Designing a helical minibinder against a Paenibacillus thioredoxin domain-containing protein

Target sequence: MRKHPAFRRLTMGSVTVIELTEEDLIRKVGEREGEFAVLVYTPLCGTCKLALRMFGIVSEAIPGMAVYQCNINFAPMAVRTWNLTTVPSVLLFNEGQLIDRLNRIQSVDALFRFFKRETNGDT

Starting binder: NLSREDIKEFAKIIKKLIEEMYEDMKEIMENEDESEEDKEELEFYKKQLKELKKLKKKFYKRLRQ

Backbone model:
């Protein structure tokens, strides 16, 4: 059961993607917190596990980007509010608004481009 | 135009991800071939692994000039 000795199942020592409840997510948006990204997932989604690994690791390469994960099985208001129809997806929030999203996480390269465009603006 | 430091960091990230993917694939295979979902998951891993190895080679080559 605990044959993976270097890391816990949900959180890693040097790599941490904090789990948000629906309440936490709604509060962060309502308080108009600065830029952060959320990977939305479900536990039984076969591609979500790898997507979460890619999300966590790529986020380490983007300094200053706060990242989180959210299990949408327990987030019905978030699903309705932001029309979450696809998992895994990455949602990018800034100052109370959903400013972009990536509805398919096809590769590390695609995820990296998503983060870099948001960091560098349009150019 | 990625800086040399950016390339170095991405090469480390890609290597770490590949190692974790092999561990995941090992676990999937050890649980036997229970379902079509397990087969599809394994094929997704194989596809991503192929692309990551190409990317790692590209970054490594630029670092070891």
């Amino acid at each position: 059961m605990r044959k993976h000795p270097a890391f816990r199942r949900l959180t890693m020592g040097s790599v941490t993607v904090i789990e948000l409840t629906e309440e936490d997510l709604i509060r962060k948006v309502g308080e108009r917190e600065g830029e952060f990204a959320v990977l939305v997932y479900t536990p039984l989604c076969g591609t979500c596990k790898l997507a979460l690994r890619m999300f966590g690791i790529v986020s380490e390469a983007i300094p200053g980007m706060a990242v989180y994960q959210c299990n949408i099985n327990f987030a019905p208001m978030a699903v309705r509010t932001w029309n979450l129809t696809t998992v895994p997806s990455v949602l990018l929030f800034n100052e109370g608004q959903l400013i972009d999203r990536l509805n398919r996480i096809q590769s590390v390269d695609a995820l990296f481009r998503f983060f870099k465009r948001e960091t560098n603006g349009d150019t | 135009n990625l800086s040399r430091e950016d390339i170095k960091e991405f090469a480390k990230i890609i290597k770490k991800l590949i190692e974790e993917m092999y561990e995941d694939m090992k676990e999937i295979m050890e649980n036997e071939d229970e379902s079509e979902e397990d087969k599809e998951e394994l094929e997704f891993y194989k596809k991503q692994l192929k692309e990551l190895k190409k990317l790692k080679k590209k970054f490594y080559k630029r670092l070891r000039q």

The target is a thioredoxin domain-containing protein from Paenibacillus, possibly one domain of it. The site is mostly helical. One stretch presents hydrophobic L50, M54, I57 and A61 alongside positively charged K49 and R53, and a second presents V108 and F112.

The binder has 65 residues and meets the site with two helices. In the first, F10, I13, L17 and M21 supply hydrophobic contacts, while E20, D24 and E27 pair with the target's K49 and R53. In the second, binder F44, Y45 and Q48 gather around target L50. All structures and binding effects described here are computed, and none is measured. Each trial alters the incumbent, the best design so far, and is compared with it.

Trial 1. F44Y leaves predicted affinity about the same. In the binder's second helix, tyrosine rests on target T47 and L50 as phenylalanine does, and its hydroxyl adds a hydrogen bond to the backbone of target I105. That bond may only repay the cost of taking the hydroxyl out of water. The incumbent keeps F44.

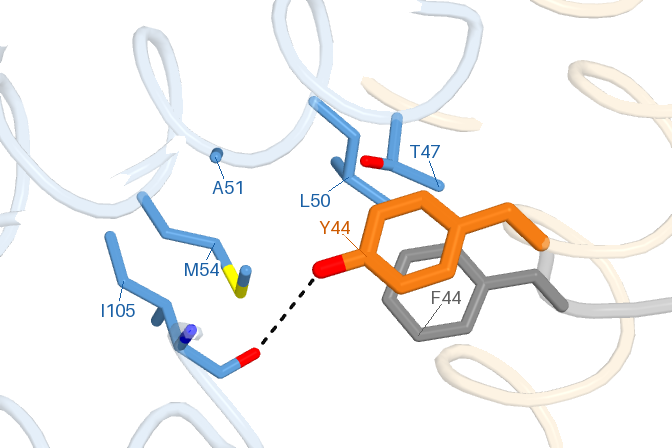
F44Y beside target T47, L50, M54 and I105, with the old side chain gray, the new one orange and target residues blue. Dashes in these pictures mark polar contacts in a single prediction; the description keeps to bonds found in a majority of the models.

Trial 2. D24S makes a far poorer predicted binder. In the incumbent, this first-helix aspartate forms salt bridges with target K49 and R53. Serine is neutral and short, so the loss of charge pairing is a likely cause, although the variant has no reliable pose to inspect. D24 stays.

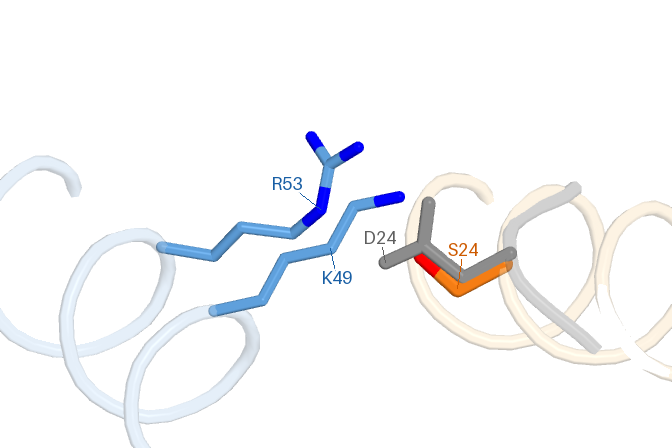
D24S near target K49 and R53, with the variant laid onto the earlier design's pose.

Trial 3. With L17Y, E20D and F44W together, predicted affinity is much lower, and the binder cannot be placed with confidence. Binder L17 sits against target R53, M54 and I57, E20 pairs with R53, and F44 covers T47 and L50. Larger rings could crowd these contacts and a shorter acid could strain the pairing, but the effects cannot be separated. None is kept.

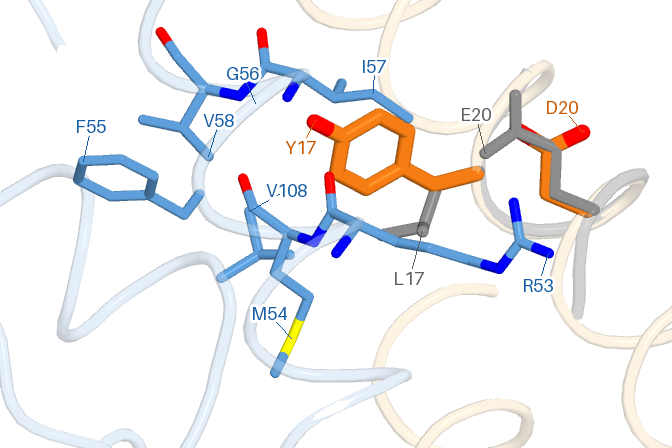
L17Y and E20D near target R53, M54, I57 and V108, with the variant laid onto the earlier design's pose.

Trial 4. E20R with E27D gives a poorer predicted binder. The two first-helix glutamates form salt bridges with target R53 and K49, respectively. Arginine would face a like charge, and aspartate has less reach. Either could matter, and the modelled pose is too uncertain to say which. The incumbent stands.

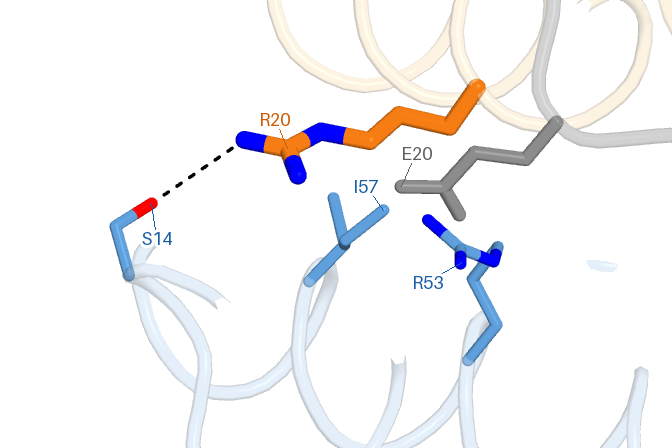
E20R with target S14, R53 and I57.

Trial 5. L52E brings much higher predicted affinity. The second-helix leucine touches only target V108, whereas glutamate lies against S107 and V108 and hydrogen-bonds to the V108 backbone. The pose shifts too: binder L2 gains target R113 and binder D6 gains F112 and K116, while D24 loses its bridge to K49. A polar side chain seems to suit this spot, though the benefit may come from the overall reseating as much as from the new bond. This design becomes the incumbent.

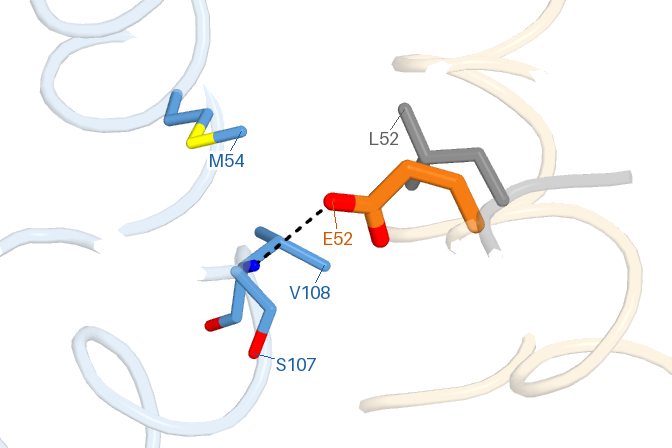
L52E with target M54, S107 and V108.

Trial 6. L17K, E20R and R62W together yield a far poorer predicted binder, with no dependable pose. Binder L17 now lies on target M54, I57 and V108, a hydrophobic surface ill suited to lysine's charge. Arginine at 20 would again confront target R53, while binder R62 has no steady contact to lose. The first two changes are plausible causes, but neither is isolated. All three are dropped.

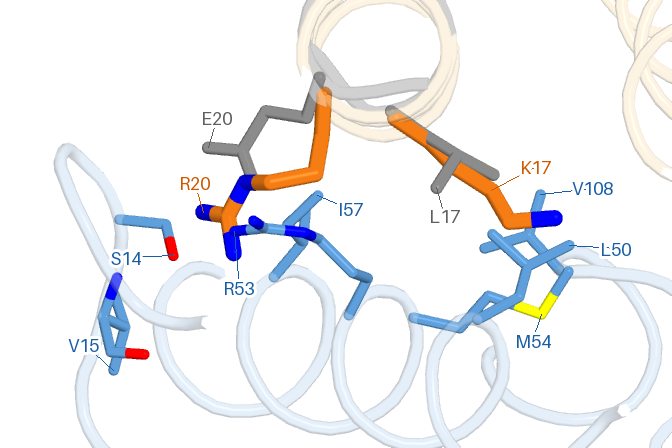
L17K and E20R near target R53, M54, I57 and V108, with the variant laid onto the earlier design's pose.

Trial 7. After L17A alone, predicted affinity is far lower. Leucine bridges target M54, I57 and V108, and alanine's single methyl group is unlikely to span them. No trustworthy pose emerges, but the result suggests that the middle of the interface needs a well-fitted hydrophobic side chain. L17 is retained.

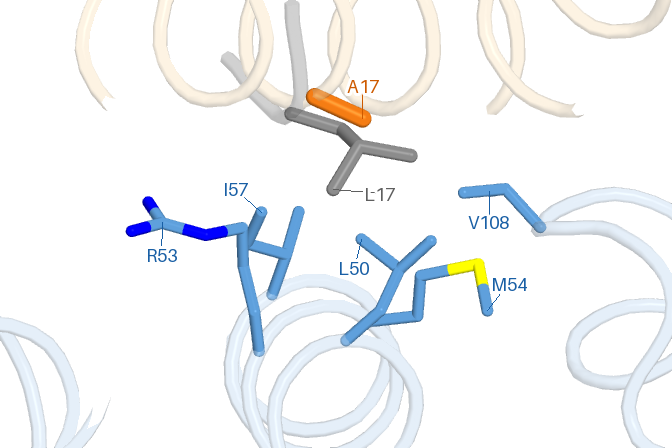
L17A with target L50, R53, M54, I57 and V108.

Trial 8. The pair E9Y and Q48Y makes a much poorer predicted binder. Binder E9 contacts target A61 and F112 and pairs with K116, while Q48 leans on target L50 and hydrogen-bonds to the Q106 backbone. Bulky tyrosines may fit badly at either place, but the variant's placement is uncertain and neither can be singled out. Both are discarded.

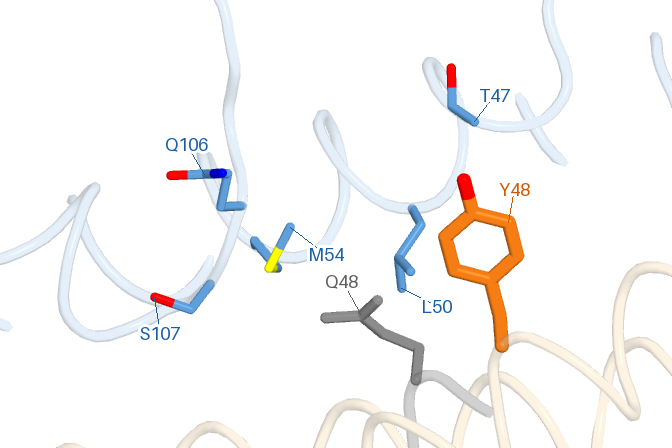
Q48Y with target T47, L50, M54, Q106 and S107.

Trial 9. Combining E9R and E27D leaves predicted affinity far lower. Arginine gives up the glutamate's contacts with target F112 and K116 and only grazes A61 and P63. The pose moves, and binder L2, D6 and I13 lose contacts with target R113, K116 and F112, respectively. Position 27 has no steady contact before or after, so repulsion between the arginine and K116 is a reasonable, unproven explanation. The incumbent is unchanged.

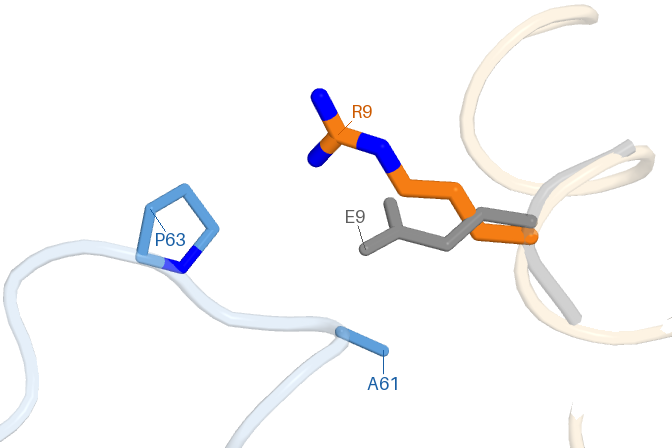
E9R near target A61 and P63, with the old binder laid onto the new pose.

Trial 10. F10L, D24E and E37A produce a poorer predicted binder. Leucine at 10 keeps target V108 and F112 but loses D109. The longer acid at 24 switches its salt bridge from target R53 to K49, and position 37 stays clear of the target. Binder I13 gains target V108, while L17 loses it, and D6 and Y45 also shed contacts. Leaving R53 may be costly, but the changes are not tested apart, and none is adopted.

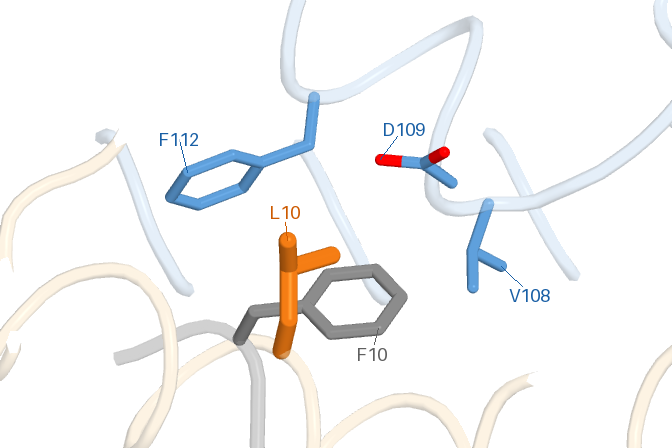
F10L with target V108, D109 and F112.

Trial 11. K16E is a far poorer predicted binder than the incumbent. The first-helix lysine lies along target I57 and forms a salt bridge with E60. Reversing its charge would put two acids together, which may explain why no convincing pose is found. The trial does not distinguish that repulsion from simple loss of the bridge. K16 remains.

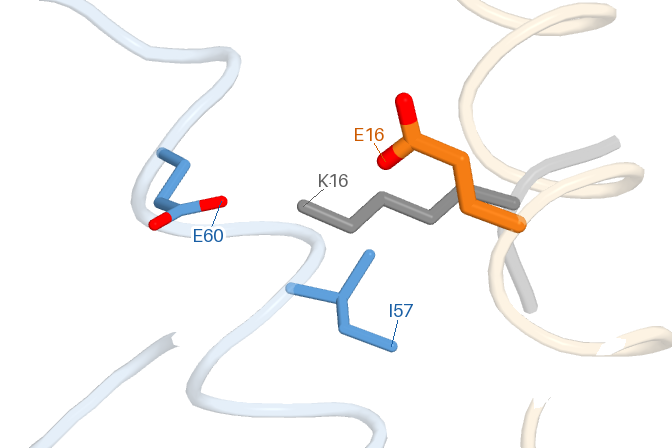
K16E with target I57 and E60.

Trial 12. With E9I and I13V, predicted affinity is higher. Isoleucine at 9 keeps target A61 and F112 and gives up the salt bridge to K116. Valine at 13 touches only target I57, where isoleucine also reaches V58, A61 and F112, and binder Y45 loses target K49. These lost contacts do not explain the gain. A compact hydrophobic pair may simply suit this nonpolar surface, but neither change can take the credit alone. Both enter the incumbent.

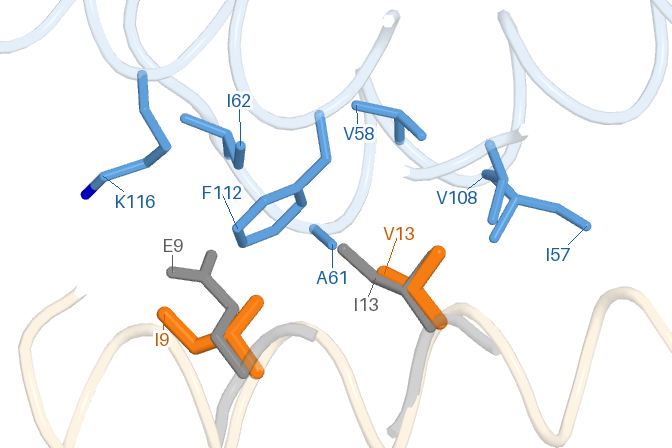
I13V and E9I with target I57, V58, A61, V108, F112 and K116.

Trial 13. Predicted affinity for L17I, E20D and E51D together is lower. Isoleucine at 17 touches the same target M54, I57 and V108, though its branching near the backbone may alter the fit. Aspartate at 20 keeps the R53 bridge but no longer reaches I57, and binder K16 loses its bridge to target E60. Position 51 makes no steady contact in either form. No single cause stands out, and the incumbent holds.

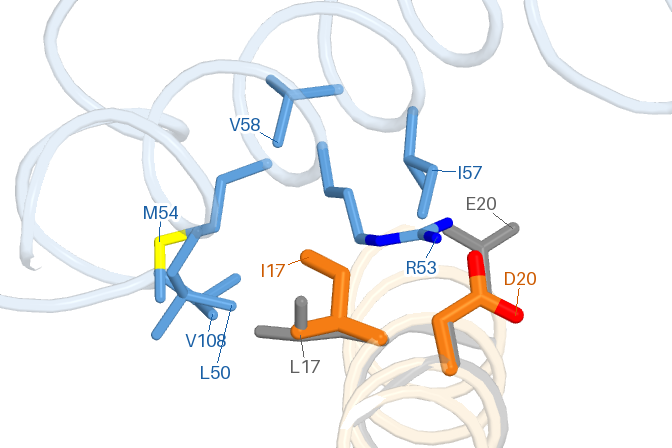
L17I and E20D with target L50, R53, M54, I57, V58 and V108.

Trial 14. E20V makes a better predicted binder. Glutamate pairs with target R53 and touches I57, whereas valine simply rests against R53. Binder K16 loses its bridge to target E60 here as well, so neither salt bridge appears essential. Valine may do well by covering the nonpolar stem of the arginine, leaving the charged end to binder D24. V20 is carried forward.

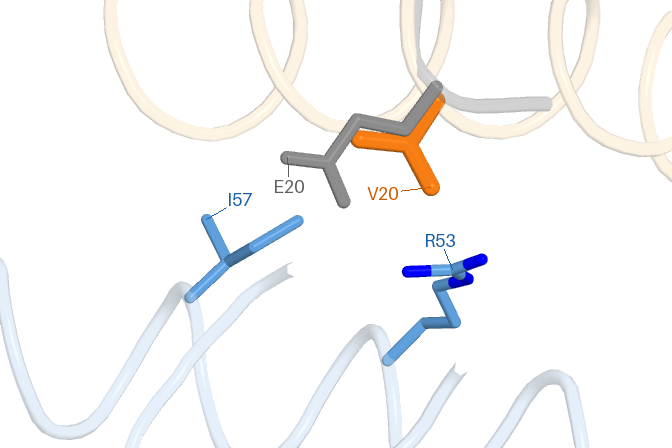
E20V near target R53 and I57, with the old binder laid onto the new pose.

Trial 15. With F44H, predicted affinity is essentially unchanged. Histidine covers target T47 and L50 as phenylalanine does, and binder V13 picks up target F112. The position appears to accept a smaller, more polar ring. The incumbent keeps F44.

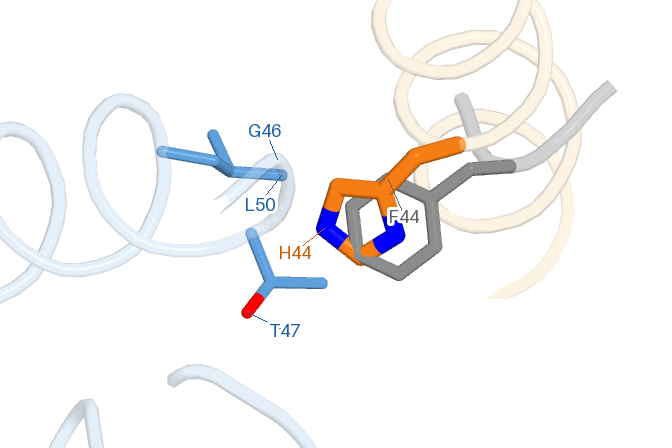
F44H with target G46, T47 and L50.

Trial 16. F44V is about as good a predicted binder as the incumbent. Valine touches target G46 and T47 but not L50, and binder V13 again gains target F112. Since tyrosine, histidine and valine all make little difference, position 44 seems not to need a ring or its own contact with L50. The change is not kept.

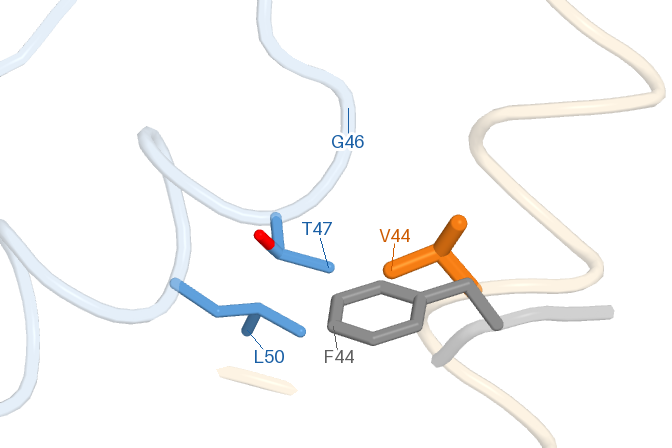
F44V with target G46, T47 and L50.

Trial 17. N1L has no clear effect on predicted affinity. Asparagine at the binder's N-terminus only brushes target E118, and leucine finds no steady partner. There is probably too little contact here for the side chain to matter. N1 stays.

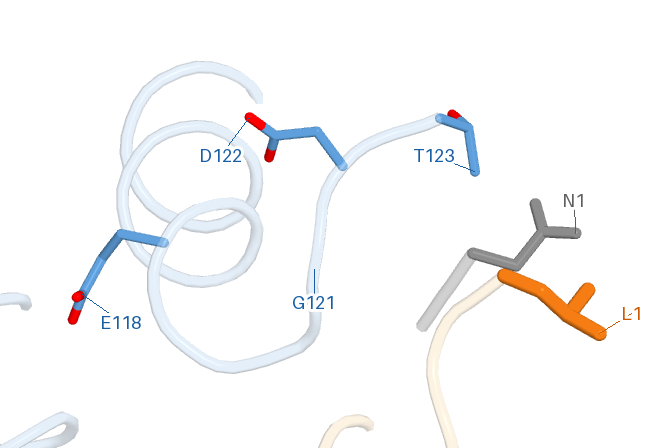
N1L with target E118, G121, D122 and T123.

Trial 18. L2I, K16L and E41L together result in lower predicted affinity. In the binder's opening loop, L2 lies on target F112 and R113, while isoleucine merely skims E118. Leucine at 16 keeps the contact with target I57. In the second helix, leucine at 41 trades a salt bridge with target K49 for a contact with G46. The losses at 2 and 41 are both plausible causes, and the whole set is dropped.

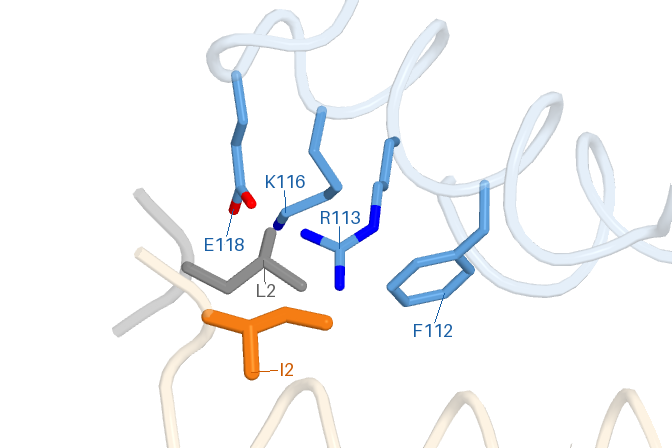
L2I with target F112, R113, K116 and E118.

Trial 19. F10L, F44H and E52N give a better predicted binder. Leucine at 10 keeps target V108, D109 and F112, and histidine keeps T47 and L50. Asparagine at 52 has no steady contact, so the glutamate's backbone hydrogen bond is dispensable in this setting. Binder V13, L17 and F59 gain target V108, R53 and D109, respectively. Meanwhile binder I9 loses target A61, L17 loses V108, and Q48 loses its bond to Q106. F44H alone is neutral and F10L also appears in a poorer combination, so the gain may lie in how the three repack the interface together. All are kept.

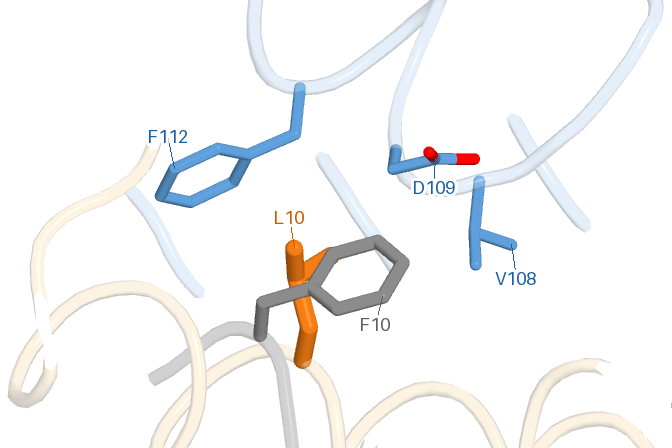
F10L with target V108, D109 and F112.

The design from trial 19 is the best overall. It differs from the start by E9I, F10L, I13V, E20V, F44H and L52N, has far higher predicted affinity, and has a confidently modelled interface.

Final binder: NLSREDIKILAKVIKKLIEVMYEDMKEIMENEDESEEDKEELEHYKKQLKENKKLKKKFYKRLRQ

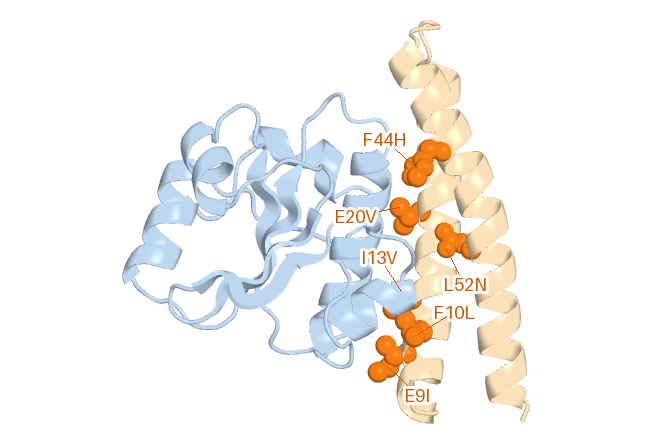
The final complex, with the target pale blue, the binder pale orange and side chains that differ from the start as orange spheres.

The predictions favor a hydrophobic first-helix face built around binder L17, which lies on target R53, M54 and I57. Alanine there is much poorer, and tyrosine, lysine and isoleucine appear only in poorer combinations. Aliphatic residues at binder 2, 9, 10 and 13 cover target F112, V108 and I57, and valine at 20 is preferred to glutamate against R53. Binder M21, Y45 and Q48 surround target L50, though none is tested alone.

Among charges, the predictions favor aspartate at binder 24, paired with target R53, and lysine over glutamate at 16. The final model also pairs binder D6 with target K116 and E41 with K49. Position 52 does well with a polar residue, while positions 1 and 44 tolerate every single change tried. The clearest things to avoid are shrinking L17, replacing D24 with serine and placing an acid at 16. Arginine at 9 or 20, near the target's own positive charges, also looks unfavorable, although that evidence comes only from combined changes.